Interviewer: The target is a DUF3786 domain-containing protein from an unclassified Nitrospira: MSSPSQPPFRHLRSKIQEWNAGDLLQTGEQSCQRFRQVAPLHLAPIVTALQEVLQAEGLRATIHDMSDERRHLSLLIEPFDIAITFGPDETPHCFQMSACRRANPENECKALISYQDLELDLGHVMEIIEDVVLRILGPRRASC

The starting design is a 78-residue minibinder: NPNVITAEDIERFERILERLLEEAEREGNERAARRAGYVLALLRVYKRKYNEGRAEILYGAKEIMEKSIAAIERALAQ

Structure prediction before any mutation:
Amino acid sequence: MSSPSQPPFRHLRSKIQEWNAGDLLQTGEQSCQRFRQVAPLHLAPIVTALQEVLQAEGLRATIHDMSDERRHLSLLIEPFDIAITFGPDETPHCFQMSACRRANPENECKALISYQDLELDLGHVMEIIEDVVLRILGPRRASC
Amino acid sequence: NPNVITAEDIERFERILERLLEEAEREGNERAARRAGYVLALLRVYKRKYNEGRAEILYGAKEIMEKSIAAIERALAQ
């Protein structure tokens, strides 16, 4: 008569079921593998172009290649202590970009960038990257 | 062979992108001008790597450049 089924934490249970099927582990490994293959070939030149533009405008910027694990590619904009980091996403279709000021790490700006766009439309990819950089730099440009 | 970027390709892409940038600026198409500038900046990196003999990093660069140029041309046609 009364339903005995009281499944609390429905969303957590659903997530664990996805995990137990192995989808998230295998997808995550595929995503990490794709980033390791693509980043040195197609992302590193873009990060170099960004570094050169920043330095031409007087902002010292240093690229950090974490080659030991090859999980991330980073650019530090040194005068503002801004760390820009590219790394794998949960899925193999995209990689992620995040930017933060180390003094205010809670003020993080993020974007997802598809590998398809990297192959088809570099202008769009670089537009996304610039938008993230402008957002993390941005609170003072409106007041100045 | 046919997908490997050459010095002639790099010079051709540079001329095309410079013309597209000038056209976009003349027409007031800020988005196309910005995108042409981005792709030109990347082409400069490819040119440097080509001149340094690091051709393995340039695998697939010709097709990507061609498709990215076509995307700018479509944006200018709108």
């Amino acid at each position: 008569m009364s339903s005995p089924s009281q499944p609390p934490f429905r969303h957590l249970r659903s997530k664990i079921q996805e995990w137990n099927a192995g989808d998230l582990l295998q997808t995550g490994e595929q995503s990490c593998q794709r980033f390791r293959q693509v980043a040195p070939l197609h992302l590193a030149p873009i990060v170099t172009a960004l570094q050169e533009v920043l330095q031409a405008e007087g902002l010292r910027a240093t690229i950090h290649d974490m080659s030991d694990e090859r999980r991330h590619l980073s650019l530090l904009i040194e005068p503002f202590d801004i760390a820009i980091t590219f790394g794998p996403d949960e899925t193999p279709h995209c990689f992620q970009m995040s930017a933060c000021r180390r003094a205010n790490p809670e003020n993080e700006c993020k974007a997802l960038i598809s590998y398809q766009d990297l192959e088809l439309d570099l202008g769009h990819v670089m537009e996304i990257i610039e938008d993230v950089v402008l957002r993390i730099l941005g609170p003072r440009r409106a007041s100045c | 062979n046919p997908n490997v970027i050459t010095a002639e390709d790099i010079e051709r892409f540079e001329r095309i992108l410079e013309r597209l940038l000038e056209e976009a600026e003349r027409e007031g198409n800020e988005r196309a001008a910005r995108r042409a500038g981005y792709v030109l900046a990347l082409l400069r990196v490819y040119k440097r790597k080509y001149n340094e003999g690091r051709a393995e990093i340039l695998y697939g660069a010709k097709e990507i450049m061609e498709k990215s140029i076509a995307a700018i041309e479509r944006a200018l046609a709108q």

How does it sit?

Designer: The binder's second helix lies across a hydrophobic patch formed by the target's Pro45, Ile46, Leu122 and Met126, with arginines reaching the acidic residues on either side. Its third helix rests against the target's His42 and residues 119 to 122. Every structure and outcome here is computed, and none is measured.

Interviewer: Say whether Val45→Phe + Lys67→Leu in the binder raises predicted binding.

Designer: It doesn't; it lowers it sharply. Val45 fits against the target's Pro45, Thr48 and Ala49, and Lys67 against its Leu120. The variant has no reliable docked position, so the cause is uncertain, though the ring may be too bulky.

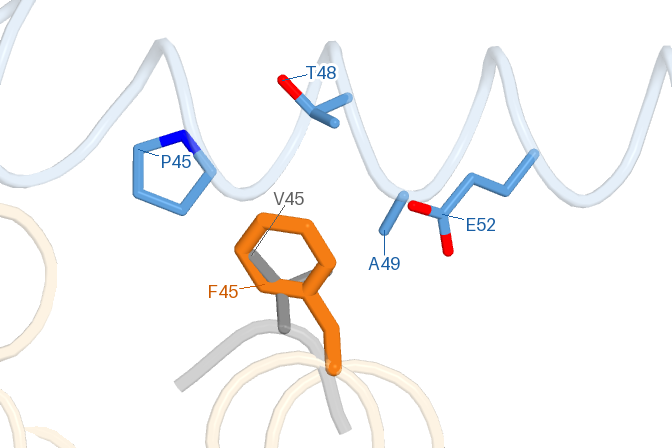
Val45→Phe near the target's Pro45, Thr48, Ala49 and Glu52, with the old side chain gray, the new one orange and target residues blue. Only one of the repeated predictions is pictured each time, with dashes for its possible hydrogen bonds; a bond that most other predictions lack is treated as absent in the text.

Interviewer: Any binding penalty from Leu42→Phe + Lys49→Tyr?

Designer: None; it's a large predicted bonus. Phe42 keeps leucine's contacts with the target's Pro45, Ile46 and Leu122 and adds His42 and Met126. Tyr49, replacing an unengaged lysine, lies on the target's Pro45 and hydrogen-bonds to its Thr48, while the binder's Tyr46 eases off that proline. Both rings plausibly bury more nonpolar surface. This becomes the current lead.

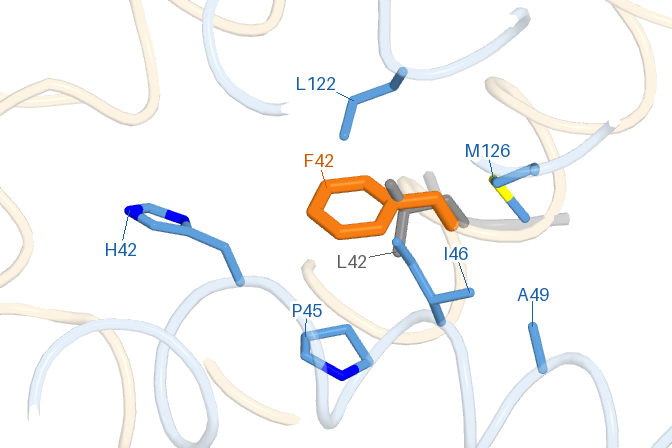
Leu42→Phe among the target's His42, Pro45, Ile46, Leu122 and Met126.

Interviewer: Categorise Arg31→Trp + Tyr49→Asn: affinity-enhancing, affinity-reducing, or affinity-neutral.

Designer: Affinity-reducing, as modelled. Arg31's salt bridge to the target's Glu127 goes, as do Tyr49's contacts with its Pro45 and Thr48. Neither replacement engages steadily, and either loss could matter.

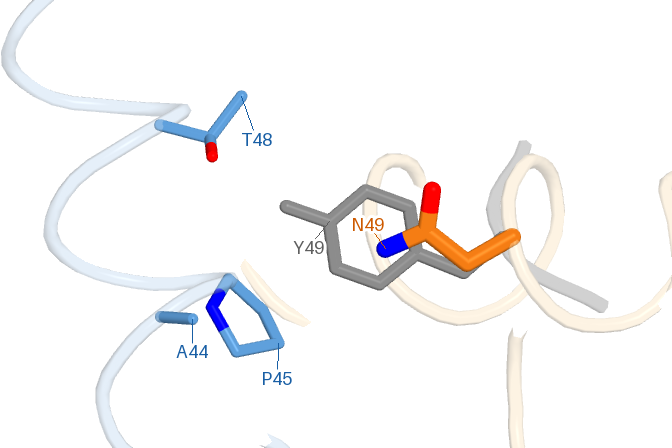
Tyr49→Asn beside the target's Ala44, Pro45 and Thr48.

Interviewer: Does Tyr38→Arg + Leu58→Met raise predicted binding?

Designer: No, it lowers it. Arg38 turns a hydrogen bond with the target's Glu130 into a salt bridge, but the binder's Arg34 loses its own to Glu127, and Met58 gives up leucine's contact with the target's Leu41. Neighbouring arginines may be competing.

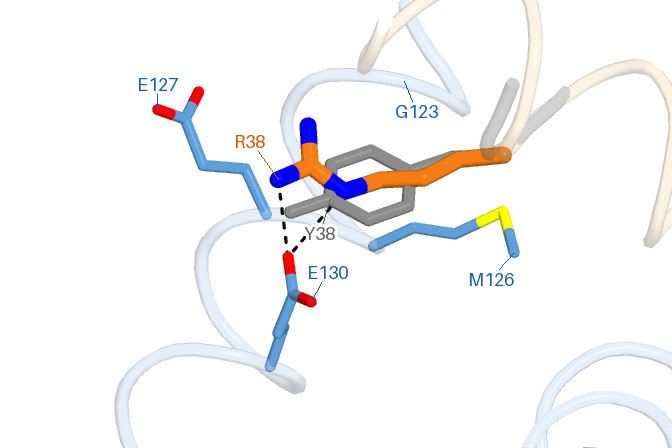
Tyr38→Arg near the target's Gly123, Met126, Glu127 and Glu130.

Interviewer: Any penalty from Val45→Phe + Arg74→Ala?

Designer: Yes, a large predicted one. Phe45 leaves the target's Pro45 and Thr48, lying instead on Ala49 and Glu52. Binder position 74 makes no steady contact either way, so the ring is the likelier cause, apparently too big for valine's place.

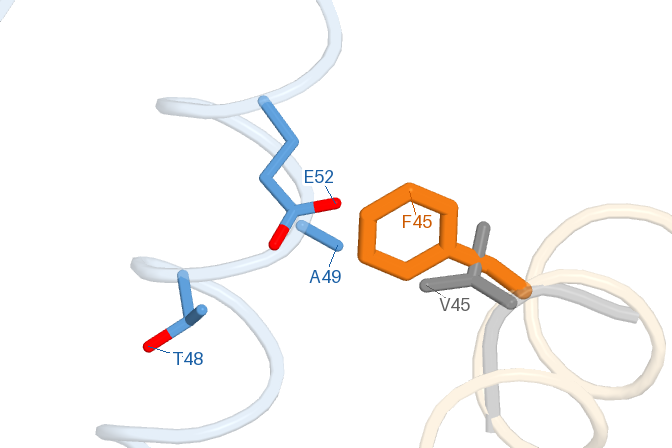
Val45→Phe near the target's Thr48, Ala49 and Glu52, with the old binder overlaid on the new pose.

Interviewer: How would you categorise Ile64→Val + Lys67→Glu?

Designer: Affinity-neutral in the prediction. The shorter Val64 loses the target's His42 but keeps Glu119 and Leu122. Glu67 touches the target's Leu120 as lysine does, suggesting that this contact doesn't depend on charge.

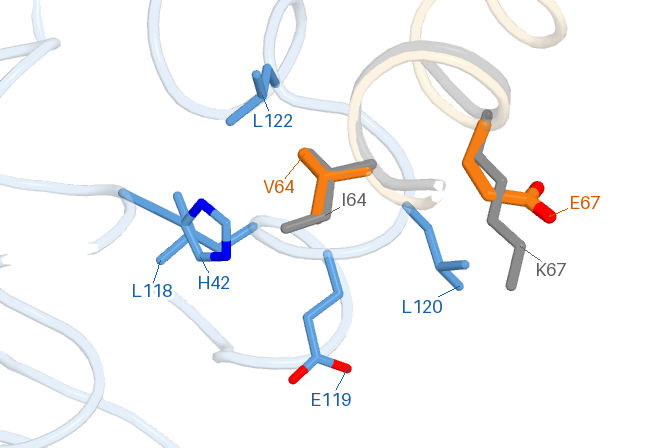
Ile64→Val + Lys67→Glu by the target's His42, Glu119, Leu120 and Leu122.

Interviewer: Say whether Arg34→Asp + Tyr46→His raises binding.

Designer: It doesn't; predicted binding is flat. Asp34 forfeits the salt bridge to the target's Glu127, while His46 settles onto its Pro45, which tyrosine only grazes. Either that bridge is dispensable here or the changes offset each other.

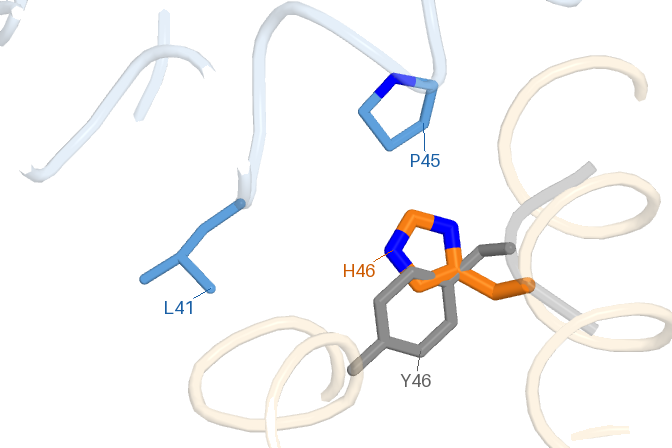
Tyr46→His beside the target's Leu41 and Pro45.

Interviewer: Any binding penalty from Arg35→Asn + Tyr49→His?

Designer: Yes, a heavy one is predicted. Arg35 bridges the target's Asp121 and Glu127 and lies along Gly123 and His124; short, neutral asparagine keeps only Gly123. His49 also loses tyrosine's hold on the target's Pro45 and Thr48, so the blame can't be divided.

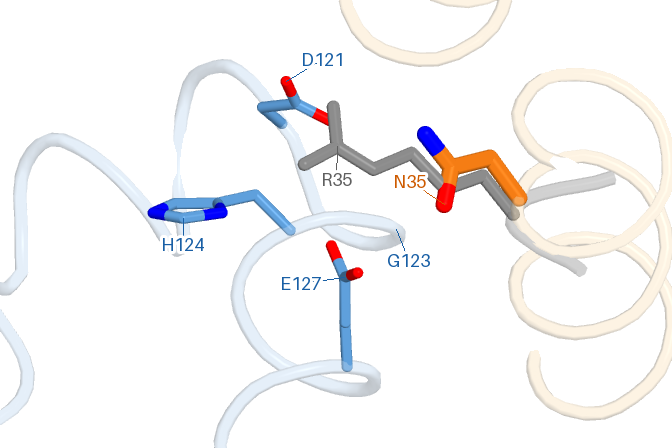
Arg35→Asn near the target's Asp121, Gly123, His124 and Glu127.

Interviewer: Categorise Arg35→Tyr + Tyr38→Phe.

Designer: Strongly affinity-reducing, by prediction. The variant removes the charge that pairs with the target's Asp121 and Glu127 and the hydroxyl that bonds to its Glu130. That could leave the acidic patch poorly matched, but no dependable pose emerges to show it.

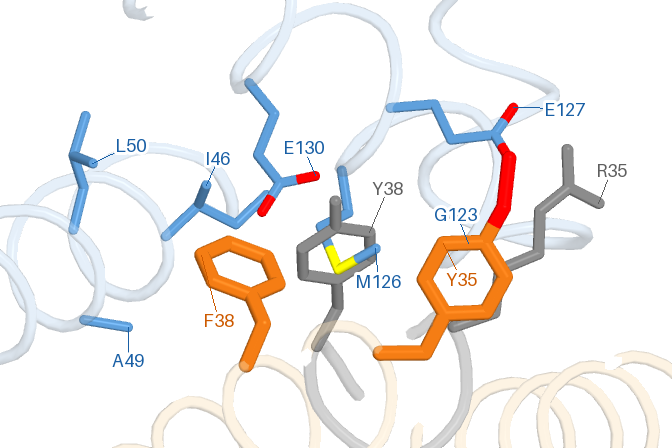
Arg35→Tyr + Tyr38→Phe with the target's Gly123, Met126, Glu127 and Glu130.

Interviewer: Does Phe42→Leu + Val45→Leu raise binding?

Designer: It doesn't; predicted binding falls. Leu42 no longer reaches the target's His42 or Met126, while Leu45 keeps valine's partners. Thinner coverage of the hydrophobic patch is a plausible cause, though the binder's Tyr49 also loses its hydrogen bond.

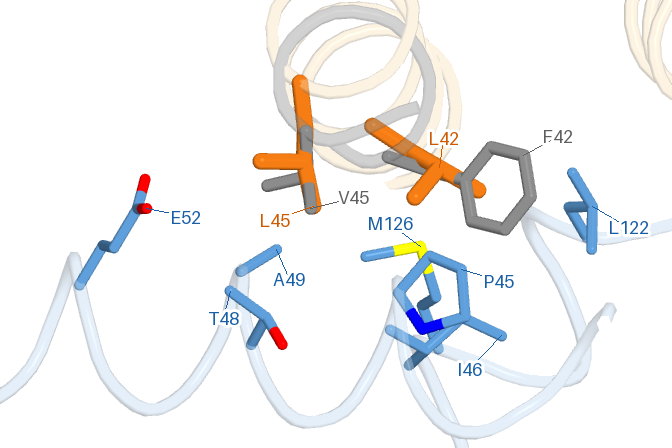
Phe42→Leu + Val45→Leu against the target's Pro45, Ile46, Ala49, Leu122 and Met126.

Interviewer: Any penalty from Tyr38→Asn + Ser68→Ala?

Designer: None; it's a predicted bonus. Asn38 touches less than tyrosine but keeps the target's Met126 and the hydrogen bond to Glu130. Ala68 gives up serine's bond to the backbone of the target's Leu122. Meanwhile the binder's Arg34 gains salt bridges to Glu130 and Asp131, perhaps using room the ring vacates. Neither substitution is isolated, and both carry forward in the current lead.

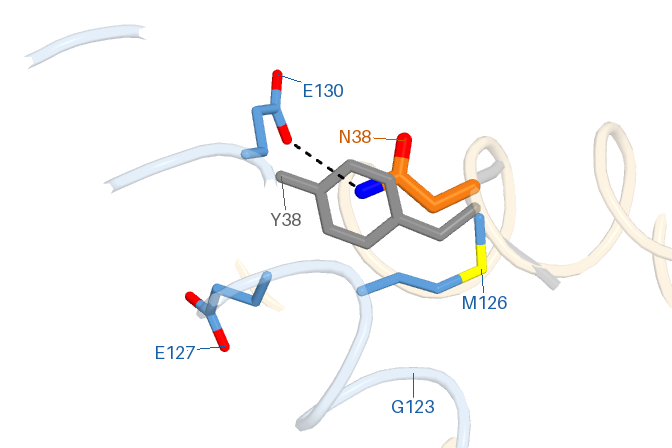
Tyr38→Asn near the target's Gly123, Met126, Glu127 and Glu130.

Interviewer: Which category fits Ala41→Ile + Val45→Glu?

Designer: Affinity-reducing, with a large computed drop. Ile41, like alanine, only brushes the target. Glu45 loses valine's contact with the target's Thr48 and brings a negative charge close to its Glu52, where repulsion is likely.

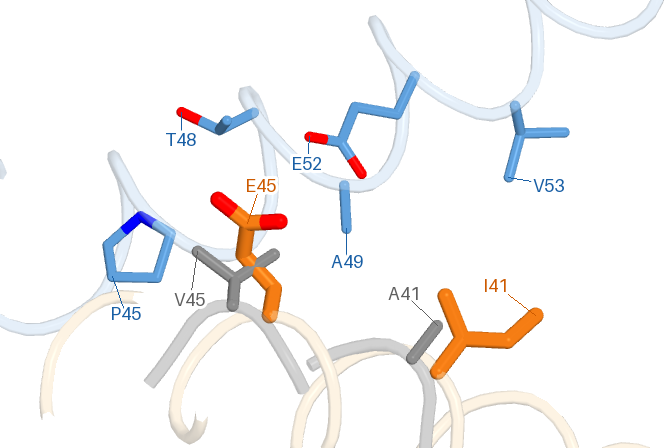
Ala41→Ile + Val45→Glu by the target's Pro45, Thr48, Ala49, Glu52 and Val53.

Interviewer: Say whether Leu58→Phe + Ile64→Arg raises binding.

Designer: It doesn't; modelled binding is level. Phe58 gains contact with the target's Pro45, and Arg64 trades packing against Leu122 for hydrogen bonds to the backbone of His42 and Leu118. The binder's Val45 slips off the target's Pro45 and Thr48, so gains and losses may cancel.

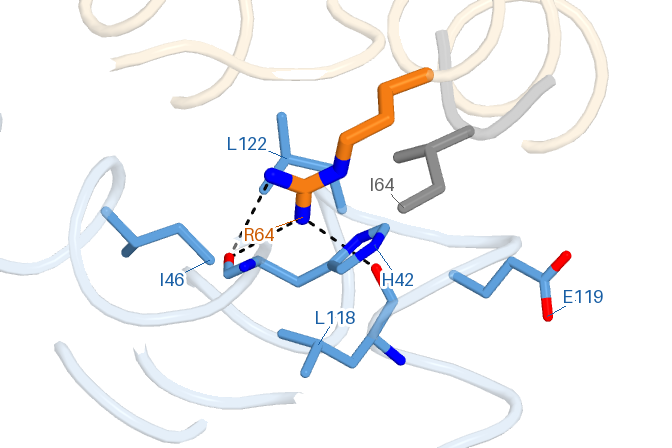
Ile64→Arg among the target's His42, Leu118, Glu119 and Leu122.

Interviewer: Any binding penalty from Pro2→Glu + Glu63→Arg?

Designer: None predicted, and no bonus either. Neither original residue engages the target steadily. Glu2 stays clear and Arg63 just skims the target's Leu120, so the interface hardly changes.

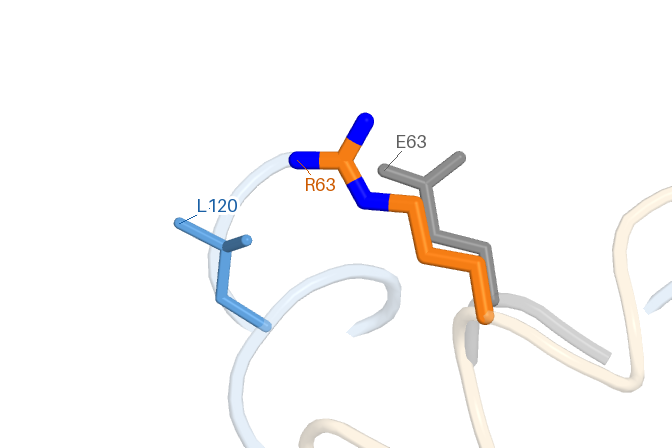
Glu63→Arg near the target's Leu120.

Interviewer: Categorise Phe42→Leu + Tyr46→Ala.

Designer: Affinity-reducing in the model. In the current lead, Tyr46 lies on the target's Pro45 and hydrogen-bonds to His42 and the Leu41 backbone; alanine loses all of that. Leu42 keeps phenylalanine's partners this time, though with a smaller side chain, so both substitutions may contribute.

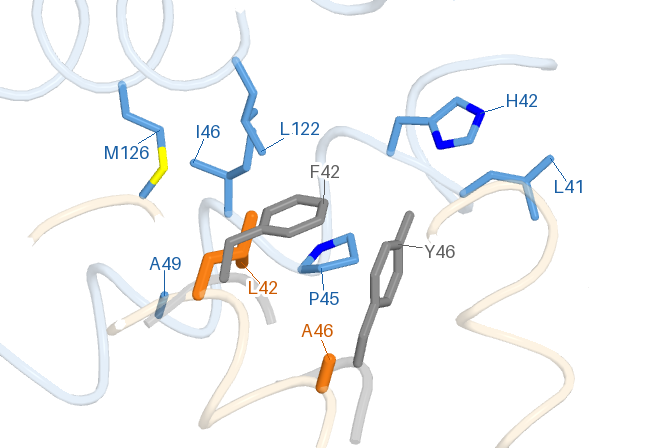
Phe42→Leu + Tyr46→Ala by the target's Leu41, His42, Pro45, Leu122 and Met126.

Interviewer: Does Tyr59→Ile + Ile64→Asn raise binding?

Designer: No, predicted binding is about the same. Binder position 59 is marginal either way. Asn64 keeps the target's His42 but loses Leu122, while the binder's Lys67 gains a salt bridge to Glu119, which may compensate.

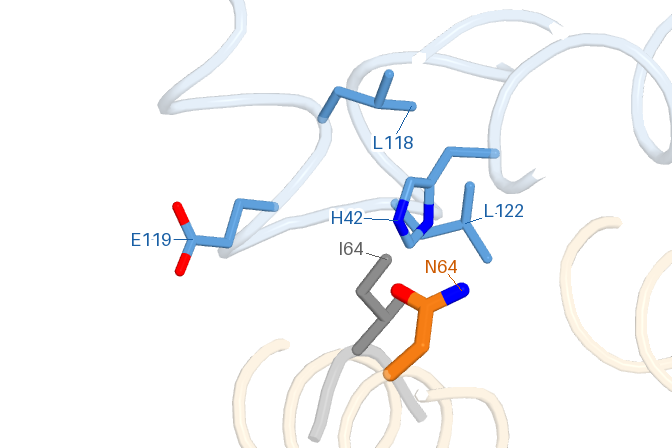
Ile64→Asn near the target's His42, Leu118, Glu119 and Leu122.

Interviewer: Any penalty from Arg48→Phe + Glu56→Asn?

Designer: Yes, a predicted penalty. Phe48 abandons the salt bridge to the target's Glu52 and finds nothing in its place. Asn56 loses only a faint touch on the target's Leu41, making the bridge the likelier explanation.

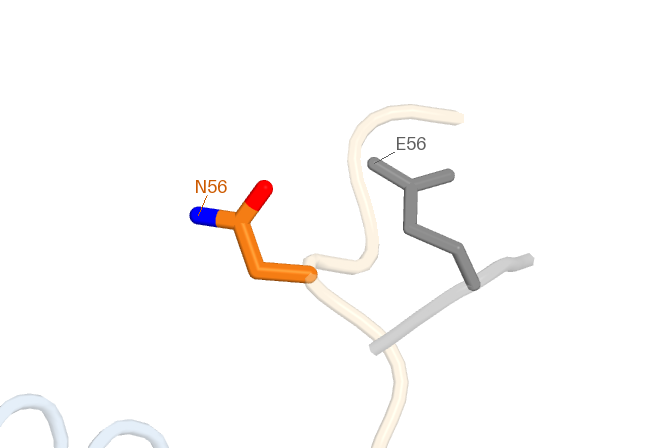
Glu56→Asn, with the old binder overlaid on the new pose and no target residue near enough to draw.

Interviewer: How do you categorise Arg35→Tyr + Ile64→Gln?

Designer: Affinity-reducing, as computed. Tyr35 swaps the salt bridge to the target's Glu127 for a hydrogen bond and loses His124. Gln64 leaves the target's Leu122 but bonds to His42 and the Leu118 backbone. Since other variants at binder position 64 hold level, I suspect the missing arginine.

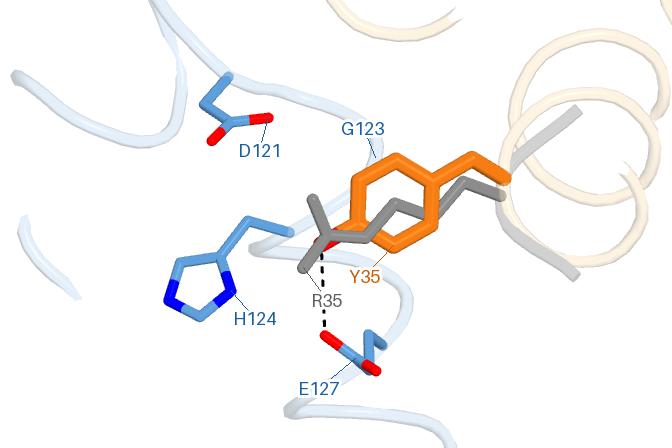
Arg35→Tyr near the target's Asp121, Gly123, His124 and Glu127.

Interviewer: Say whether Arg31→Leu + Arg35→Glu raises binding.

Designer: It doesn't; it lowers predicted binding. Binder position 31 scarcely meets the target's Glu127 before or after. Glu35 replaces a salt bridge with a negative charge near the target's Asp121 and Glu127, probably repelling both, and the binder's Arg34 loses its Glu127 bridge too.

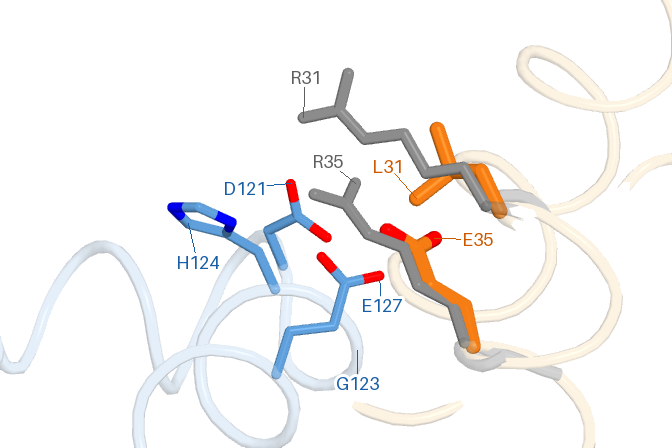
Arg31→Leu + Arg35→Glu by the target's Asp121, Gly123, His124 and Glu127.

Interviewer: Which design comes out best overall?

Designer: The one carrying Tyr38→Asn + Leu42→Phe + Lys49→Tyr + Ser68→Ala. It has a confidently modelled interface and is predicted to bind far better than the start.

Its sequence is: NPNVITAEDIERFERILERLLEEAEREGNERAARRAGNVLAFLRVYKRYYNEGRAEILYGAKEIMEKAIAAIERALAQ

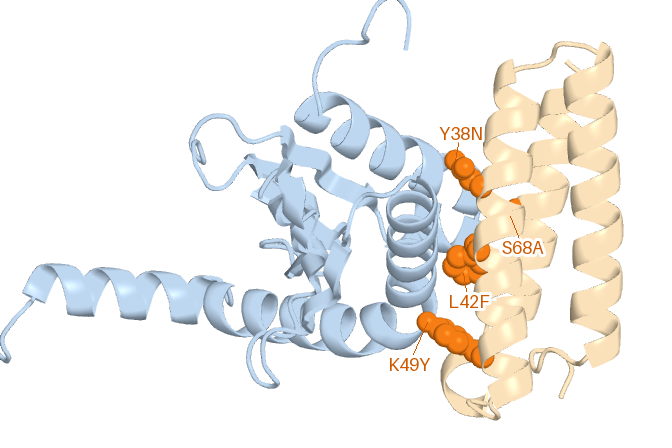
The final complex, with the target pale blue, the binder pale orange and side chains that differ from the start as orange spheres.

Interviewer: What does this target want from a binder?

Designer: The predictions favor a hydrophobic centre with positive charge on both flanks, though paired substitutions make each position's role an inference. In the centre, they favor the binder's Phe42 over the target's Pro45, Ile46, Leu122 and Met126, a compact Val45 beside it, and rings at binder positions 46 and 49 against the target's Pro45.

On the flanks, they favor the binder's Arg35 facing the target's Glu127 and Arg48 facing its Glu52. A small polar Asn38, paired with Ala68, accompanies the binder's Arg34 reaching the target's Glu127, Glu130 and Asp131. Binder positions 64 and 67 appear more tolerant.

They disfavor phenylalanine or glutamate at binder position 45, replacing Arg35 or Arg48, and shrinking Phe42 or Tyr49. Extra contacts alone don't ensure better predicted binding, since a gain in one place often comes with a loss nearby.